Q: The target is a ricin B lectin domain-containing protein from Streptomyces.

Target sequence: MGFQDGSYRIRNVDSGLVLQLEGASRVRVGPDGPPAPAAARRWRVSAVHSGGGVFHVVSEDNGRRLDVANASTESGARVQVWRANAFGAQEWLVERHLDDPGVVSLVACISGLPLEADGEGRVRQGEDTDSPSQWWRLEPV

Starting binder: RSRDQLEVTFETADAEYEIKRRLALGGTAYFIARRDADGTHRLFLFFDEDGRLVFVNRVRQPAAR

Predicted starting complex, target first:
């Protein structure tokens, strides 16, 4: 029995801050509360195929998909939300942690690079350093 | 190491290969990159728990100029 499709808060393990939409396309981490609206901090995570594993991550604020900007395969590329398309930059692998069942990595299928947050709240795909800034909790809403 | 990962790199006469395996919810993922004179070709394969290939993604990056 795999991961359930649903609505989630997506919390960074390093900072405790949550993935949130700012404006139309910008994604960052920030506090799980005001001033960010509740919808901007909620994400619909839906399997791309039966059986799970690969997912779309969709903002509940505006319906756009978590997206690697410019369909980049490079480390450091900005992650945003964008309209649904077929460029391959909007599919995410949910990778399990062996020792902590509540923790995952969100790996961009286009690049093999994990979603990470930096100390200034910016969100990007980055080189895999097996570090808490690249680890997330998907908390059902 | 907090995750079960495998990475293999090797070269042929024409290309360099990198294969990464990751354990994921619902199955196993492979990220394959081949770099040659024409650029980088990336292939993502996802196999479900029954060993069936259920998702494929393919990206081609031309050589930088």
């Amino acid at each position: 029995m795999g991961f359930q499709d649903g609505s989630y808060r997506i919390r960074n393990v390093d900072s405790g801050l949550v993935l949130q939409l700012e404006g139309a396309s910008r994604v960052r981490v920030g506090p799980d509360g005001p001033p960010a609206p509740a919808a901007a901090r909620r994400w619909r995570v839906s399997a791309v195929h039966s059986g799970g594993g690969v997912f779309h991550v969709v903002s509940e604020d505006n319906g756009r998909r978590l997206d690697v900007a410019n369909a980049s395969t490079e480390s450091g590329a900005r992650v945003q939300v964008w309209r649904a398309n077929a460029f391959g930059a909007q599919e995410w692998l949910v990778e399990r942690h062996l020792d902590d069942p509540g923790v995952v990595s969100l790996v961009a299928c286009i690049s093999g690079l994990p979603l990470e947050a930096d100390g200034e709240g910016r969100v990007r795909q980055g080189e895999d350093t097996d570090s808490p800034s690249q680890w997330w909790r998907l908390e059902p809403v | 190491r907090s995750r079960d990962q495998l990475e293999v790199t090797f070269e042929t006469a024409d290309a360099e290969y990198e294969i990464k395996r990751r354990l994921a919810l619902g199955g196993t993922a492979y990220f394959i990159a081949r770099r040659d004179a024409d650029g980088t070709h990336r292939l993502f394969l996802f196999f479900d728990e029954d060993g069936r290939l259920v998702f494929v993604n393919r990206v081609r990056q031309p050589a930088a100029r």

A: Every structure and binding effect discussed here is computed, not measured.

Q: Binder residues D4, R42 and V59 rest against target L98, T73 and I110, respectively. What does D4I/R42E/V59T do to affinity?

A: Lowers it, by prediction. All three contacts persist, and binder R1 gains a salt bridge to target D130, so the contacts don't explain the drop.

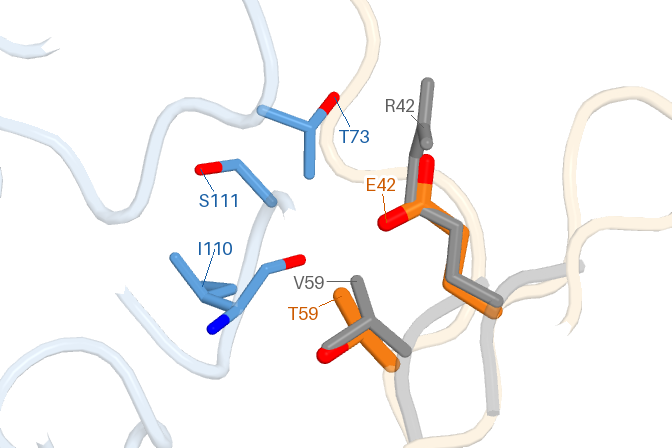
R42E/V59T near target T73, I110 and S111, with old side chains gray, new ones orange and target residues blue. Each close-up shows one of several predicted models, with close polar atoms joined by dashes; some don't hold up in repeat predictions, and the text doesn't count them.

Q: How would you rate D4S alone, at that first-strand contact with target L98?

A: Neutral, the predictions suggest. Serine still touches L98, so the acidic charge seems dispensable. The starting design remains the running best.

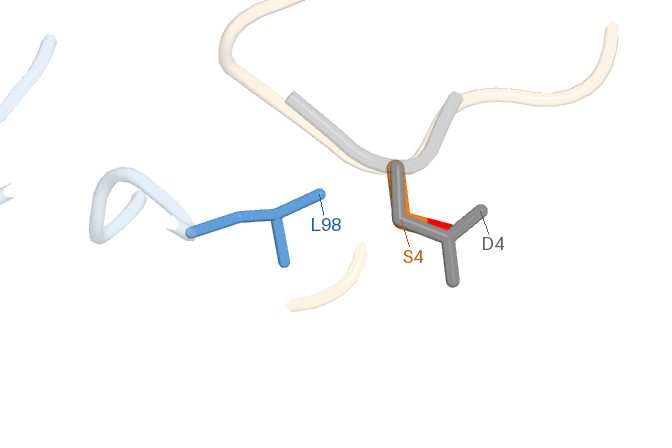
D4S beside target L98.

Q: Binder A29 touches target L93, binder V54 meets target H49, and binder F55 lies against target V48, V54 and E91. Which way does A29E/V54L/F55Q shift affinity?

A: Sharply downward, as modelled. No reliable pose emerges. Putting polar groups at two hydrophobic contacts may be costly, but no single mutation can be blamed.

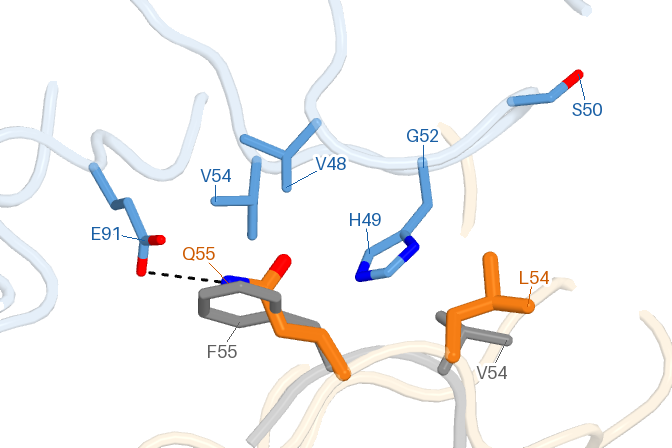
F55Q and V54L near target V48, H49, V54 and E91.

Q: Binder R3 forms salt bridges with target E95, D128 and D130, hydrogen-bonds to S105 and touches H97. Would R3T improve on the running best?

A: No, it's a predicted lateral change. Threonine touches target E95 and H97 without those bonds. Exposed salt bridges may add little because water competes for the charges.

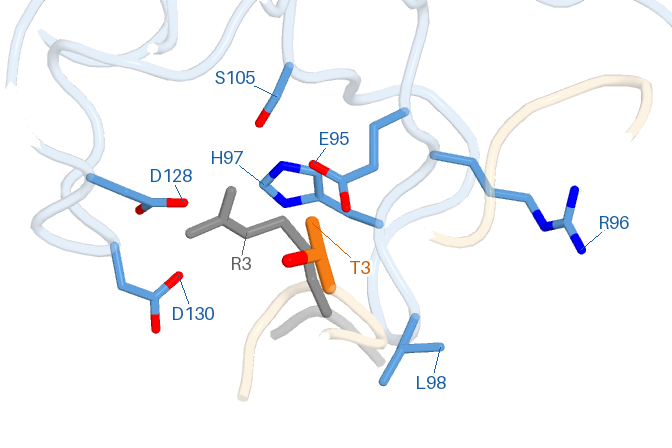
R3T near target E95, H97, S105, D128 and D130.

Q: Binder A24 touches target L93 and bonds through its backbone to R96, while binder G26 grazes target G51. Changing both along with R3, is R3Q/A24E/G26H weaker or stronger?

A: Much weaker, by prediction. Binder H26 bonds to the backbone of target M1 and G2, but Q3 merely touches target L98, and binder S2 loses its hydrogen bonds. The new E24 sits against target E95, where like charges may repel.

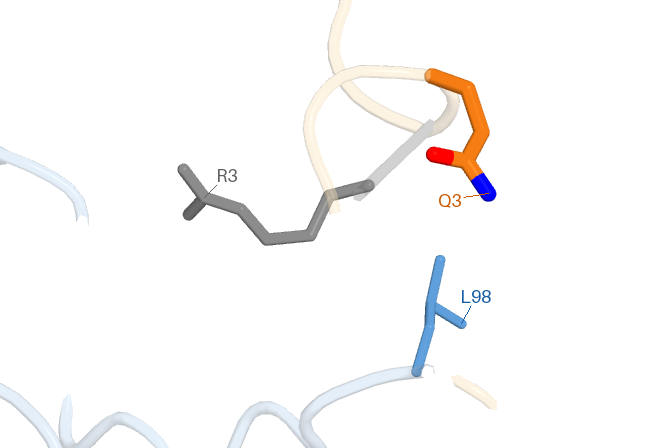
R3Q near target L98, with the old binder overlaid on the new pose.

Q: Binder S2 hydrogen-bonds to target D130 and the L98 backbone. Is it true that S2R leaves binding unaffected?

A: Yes, predicted binding is essentially unaffected. Arginine keeps the L98 backbone bond but loses those to D130. Its positive charge near an acidic patch might compensate.

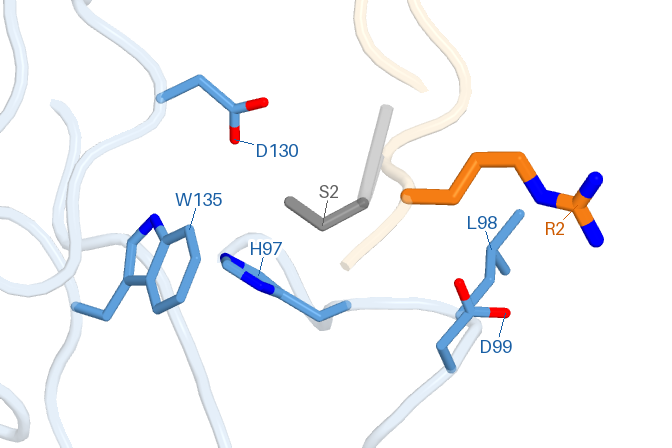
S2R near target H97, L98 and D130.

Q: Binder A24, A29 and F31 all touch target L93, with F31 also reaching V107, C109 and G112. What does A24M/A29W/F31I do to affinity?

A: It greatly lowers predicted affinity. The pose shifts: M24 meets target E95, W29 touches target L93, and I31 has no stable contact. Replacing two alanines with bulky residues may crowd this surface, though the effects can't be separated.

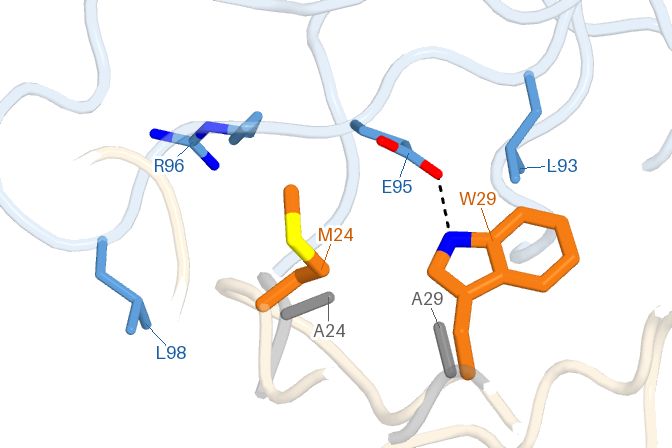
A24M/A29W near target L93 and E95, with the old binder overlaid on the new pose.

Q: How do you rate F31H alone, at that third-strand contact with target L93, V107, C109 and G112?

A: Beneficial, by prediction, and it becomes the running best. Histidine only brushes G112, while binder L23, L25 and R42 gain contacts with target R96, F55 and S111, respectively. A smaller polar residue may let the surrounding interface settle, although binder R3 loses some contacts.

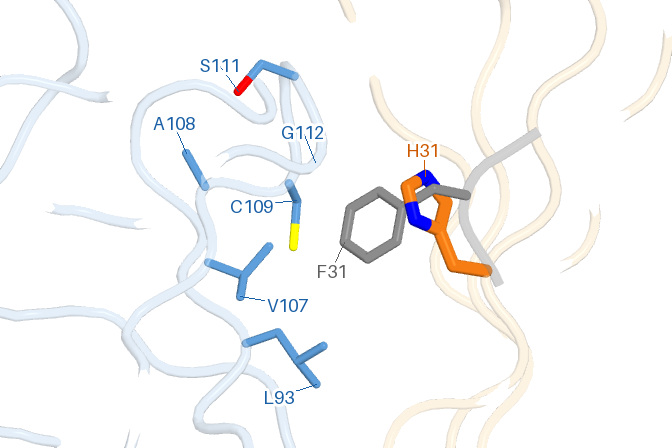
F31H near target L93, V107, C109 and G112.

Q: Binder R3 now pairs with target D128 and D130, and A24 keeps its backbone bond to target R96. Which direction does R3Y/A24N take affinity?

A: Downward, as computed. Both new residues only skim the target. Losing the salt bridges, the backbone bond or both could be responsible.

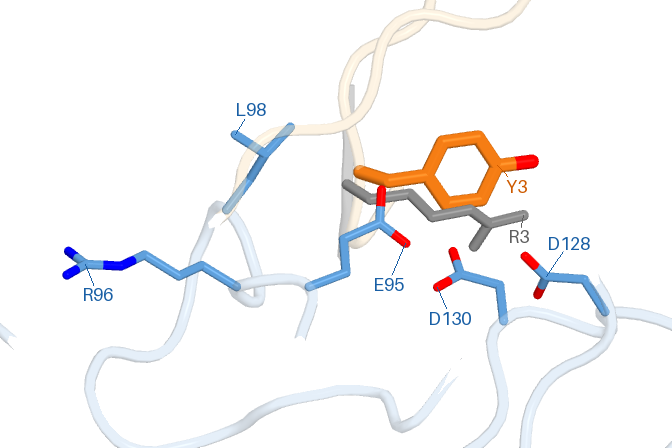
R3Y near target E95, L98, D128 and D130.

Q: On the fifth strand, binder V59 touches target C109 and I110, while R60 meets target F87 and bonds to the G88 backbone. Would V59S/R60F be an improvement?

A: No, a sideways move is predicted. Serine keeps the I110 contact and phenylalanine finds no steady partner. Binder R3 regains bonds to target E95 and S105, perhaps offsetting the losses.

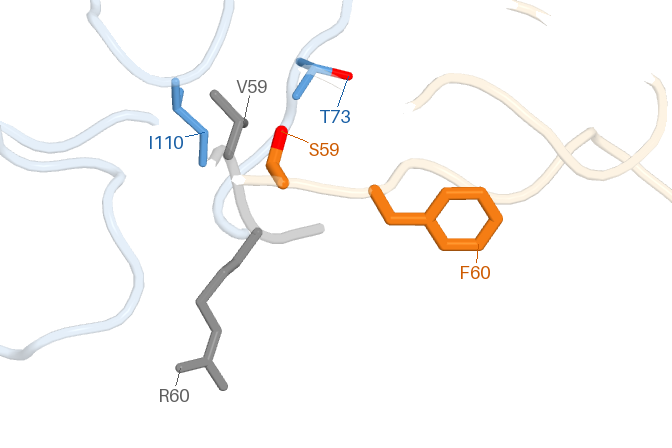
V59S/R60F near target T73 and I110, with the old binder overlaid on the new pose.

Q: Binder R42, on the fourth strand, hydrogen-bonds to the backbone of target I110 and S111. Weaker or stronger with R42W?

A: Far weaker, as modelled. Tryptophan bonds to target T73 instead, and the pose shifts. A rigid ring probably can't reach those backbone carbonyls as flexible arginine does.

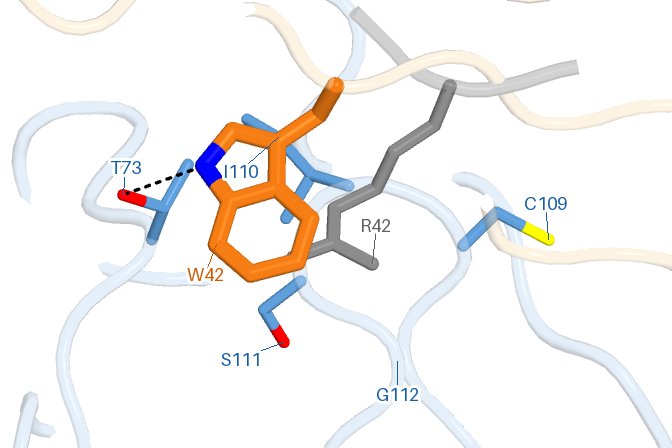
R42W near target T73, I110 and S111.

Q: Binder loop residue L25 nestles among target F3, F55, V94 and R96. Binder H31 grazes target G112, and N57 bonds to target E91. Does L25V/H31N/N57L leave binding unaffected?

A: No, binding is predicted to rise, and all three mutations carry forward. V25 keeps the loop's contacts, including a backbone bond to V94, and N31 still grazes G112. L57 lies against target V54, E91 and C109. That added hydrophobic contact may help, but no mutant isolates it.

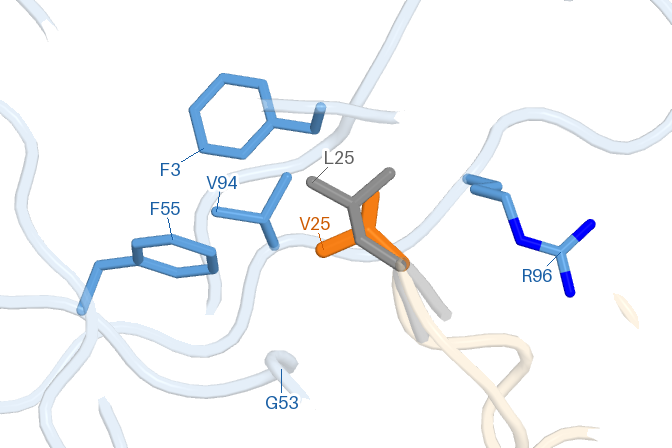
L25V among target F3, F55, V94 and R96.

Q: Binder K20 now forms a salt bridge with target D128, and Q61 touches target I110. What does K20V/Q61S do to affinity?

A: Raises it, by prediction, making this the running best. V20 has no steady contact, S61 hydrogen-bonds to target T73, and binder Q5 gains bonds to target E95 and D128. Removing lysine may free D128 for glutamine, though either mutation could drive the gain.

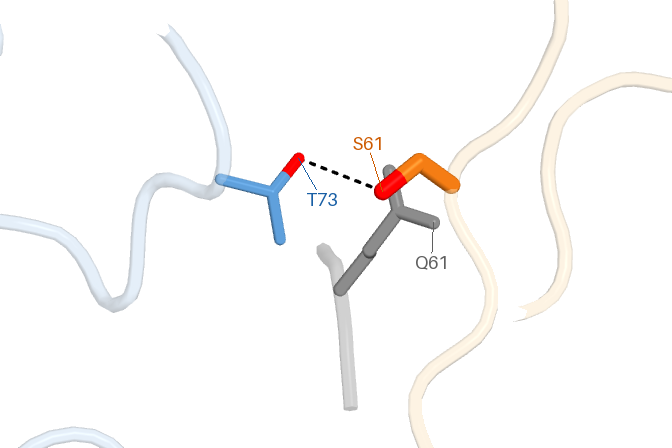
Q61S beside target T73, with the old binder overlaid on the new pose.

Q: Alongside those Q5 bonds, binder V25 contacts target G2, F3, V94 and R96, and V59 touches target I110. How do you rate Q5H/V25L/V59P?

A: Harmful, the predictions suggest. H5 barely reaches target E95 and D128, and binder A24 loses its bond to target R96, while L25 and P59 stay in contact. The lost bonds may matter, as may proline's poor fit in a strand.

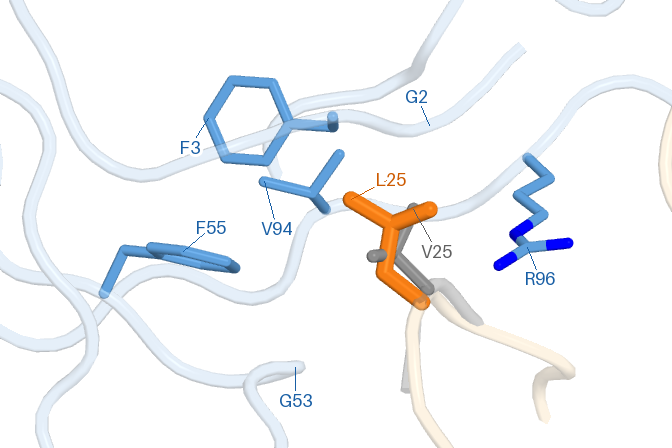
V25L among target F3, G53, F55, V94 and R96.

Q: Binder E49 grazes target M1, while Q5 bonds to target E95 and D128, and S61 to target T73. Which way does Q5N/E49R/S61Q move affinity?

A: Downward, as computed. N5 bonds only to E95, R49 has no lasting contact, and Q61 still bonds to T73. Asparagine may be too short to span both acids, though the other mutations could contribute.

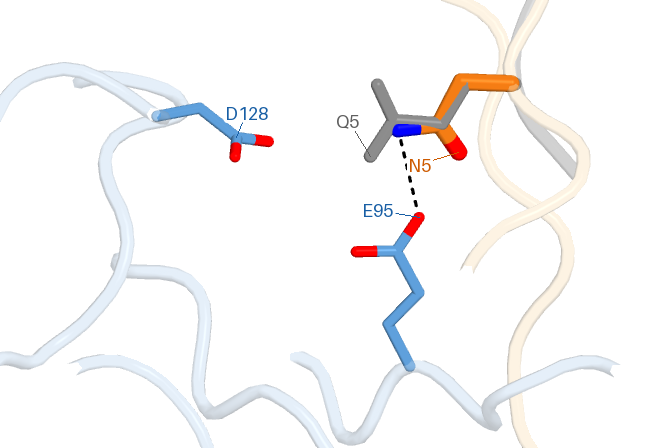
Q5N near target E95 and D128.

Q: Would V59S alone, where the binder meets target I110, improve on the running best?

A: No, predicted binding stays about level, so valine stays. Serine also touches I110, suggesting this contact needn't be hydrophobic.

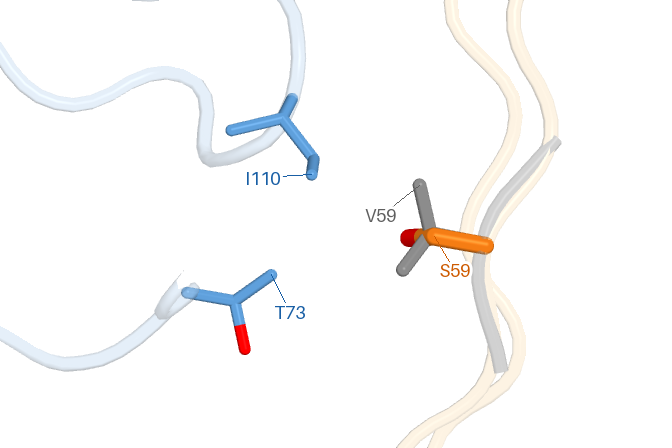
V59S near target T73 and I110.

Q: Binder R1 forms a salt bridge with target D130, and Q5 spans target E95 and D128. Is R1I/Q5M weaker or stronger?

A: Much weaker, by prediction, with no dependable pose. Two hydrophobic replacements probably suit this acidic patch poorly, but their separate costs are unknown.

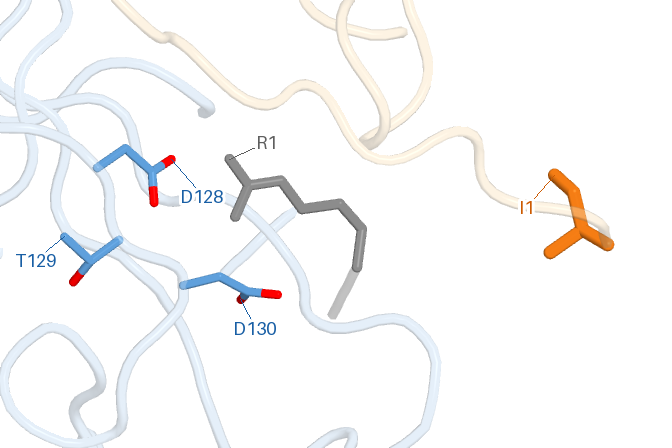
R1I near target D128 and D130, with the mutant overlaid on the earlier pose.

Q: Binder S2 sits against target H97 and W135 and bonds to L98 and D130. Is it true that S2T leaves binding unaffected?

A: No, predicted binding falls steeply, and the mutant can't be placed with confidence. Threonine's branch next to the backbone might disturb the loop. Size alone is an unlikely explanation, since arginine is tolerated here in the starting design.

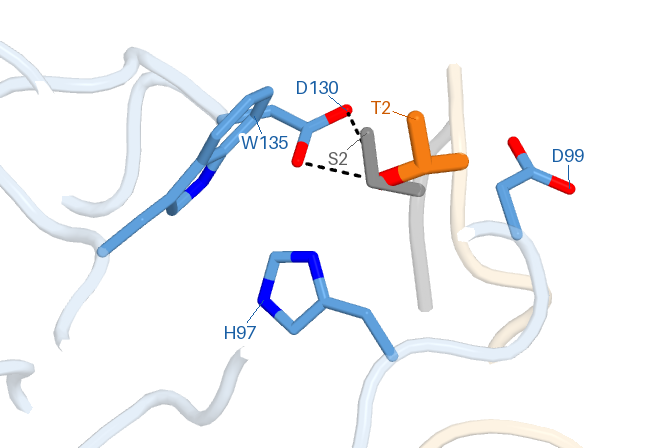
S2T near target H97, D130 and W135.

Q: Which design is best overall?

A: The one carrying K20V/L25V/F31N/N57L/Q61S. It has a confidently modelled interface and is predicted to bind far better than the start.

Final binder: RSRDQLEVTFETADAEYEIVRRLAVGGTAYNIARRDADGTHRLFLFFDEDGRLVFVLRVRSPAAR

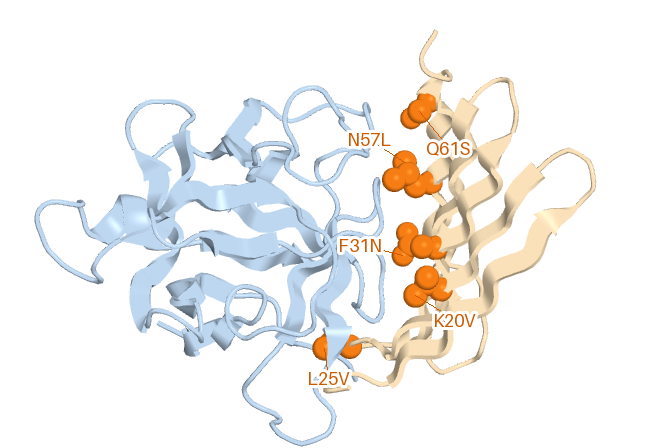
The final complex, target pale blue and binder pale orange, with side chains that differ from the start as orange spheres.

Q: What does this target want from a binder?

A: The predictions favor polar partners for the target's acidic patch of E95, D128 and D130: binder R1, S2, Q5 and R22. Binder R3 also reaches it but appears replaceable, as do D4 and V59 at their own contacts.

Hydrophobic residues carry the middle. The binder's small A24 and A29 meet target L93, its V25 sits against target F3 and V94, its aromatic F44, F46 and F55 cover target V54, and its L57 reaches target C109 and I110. Nearby, the predictions favor hydrogen-bonding side chains: binder N31 and R42 for the backbone of target C109 and S111, and binder S61 for target T73.

They argue against threonine at binder position 2 and tryptophan at 42. Less certainly, since these mutations come in combinations, they disfavor replacing Q5, putting bulk or negative charge at 24 and 29, and removing the binder's R1 charge or F55 ring.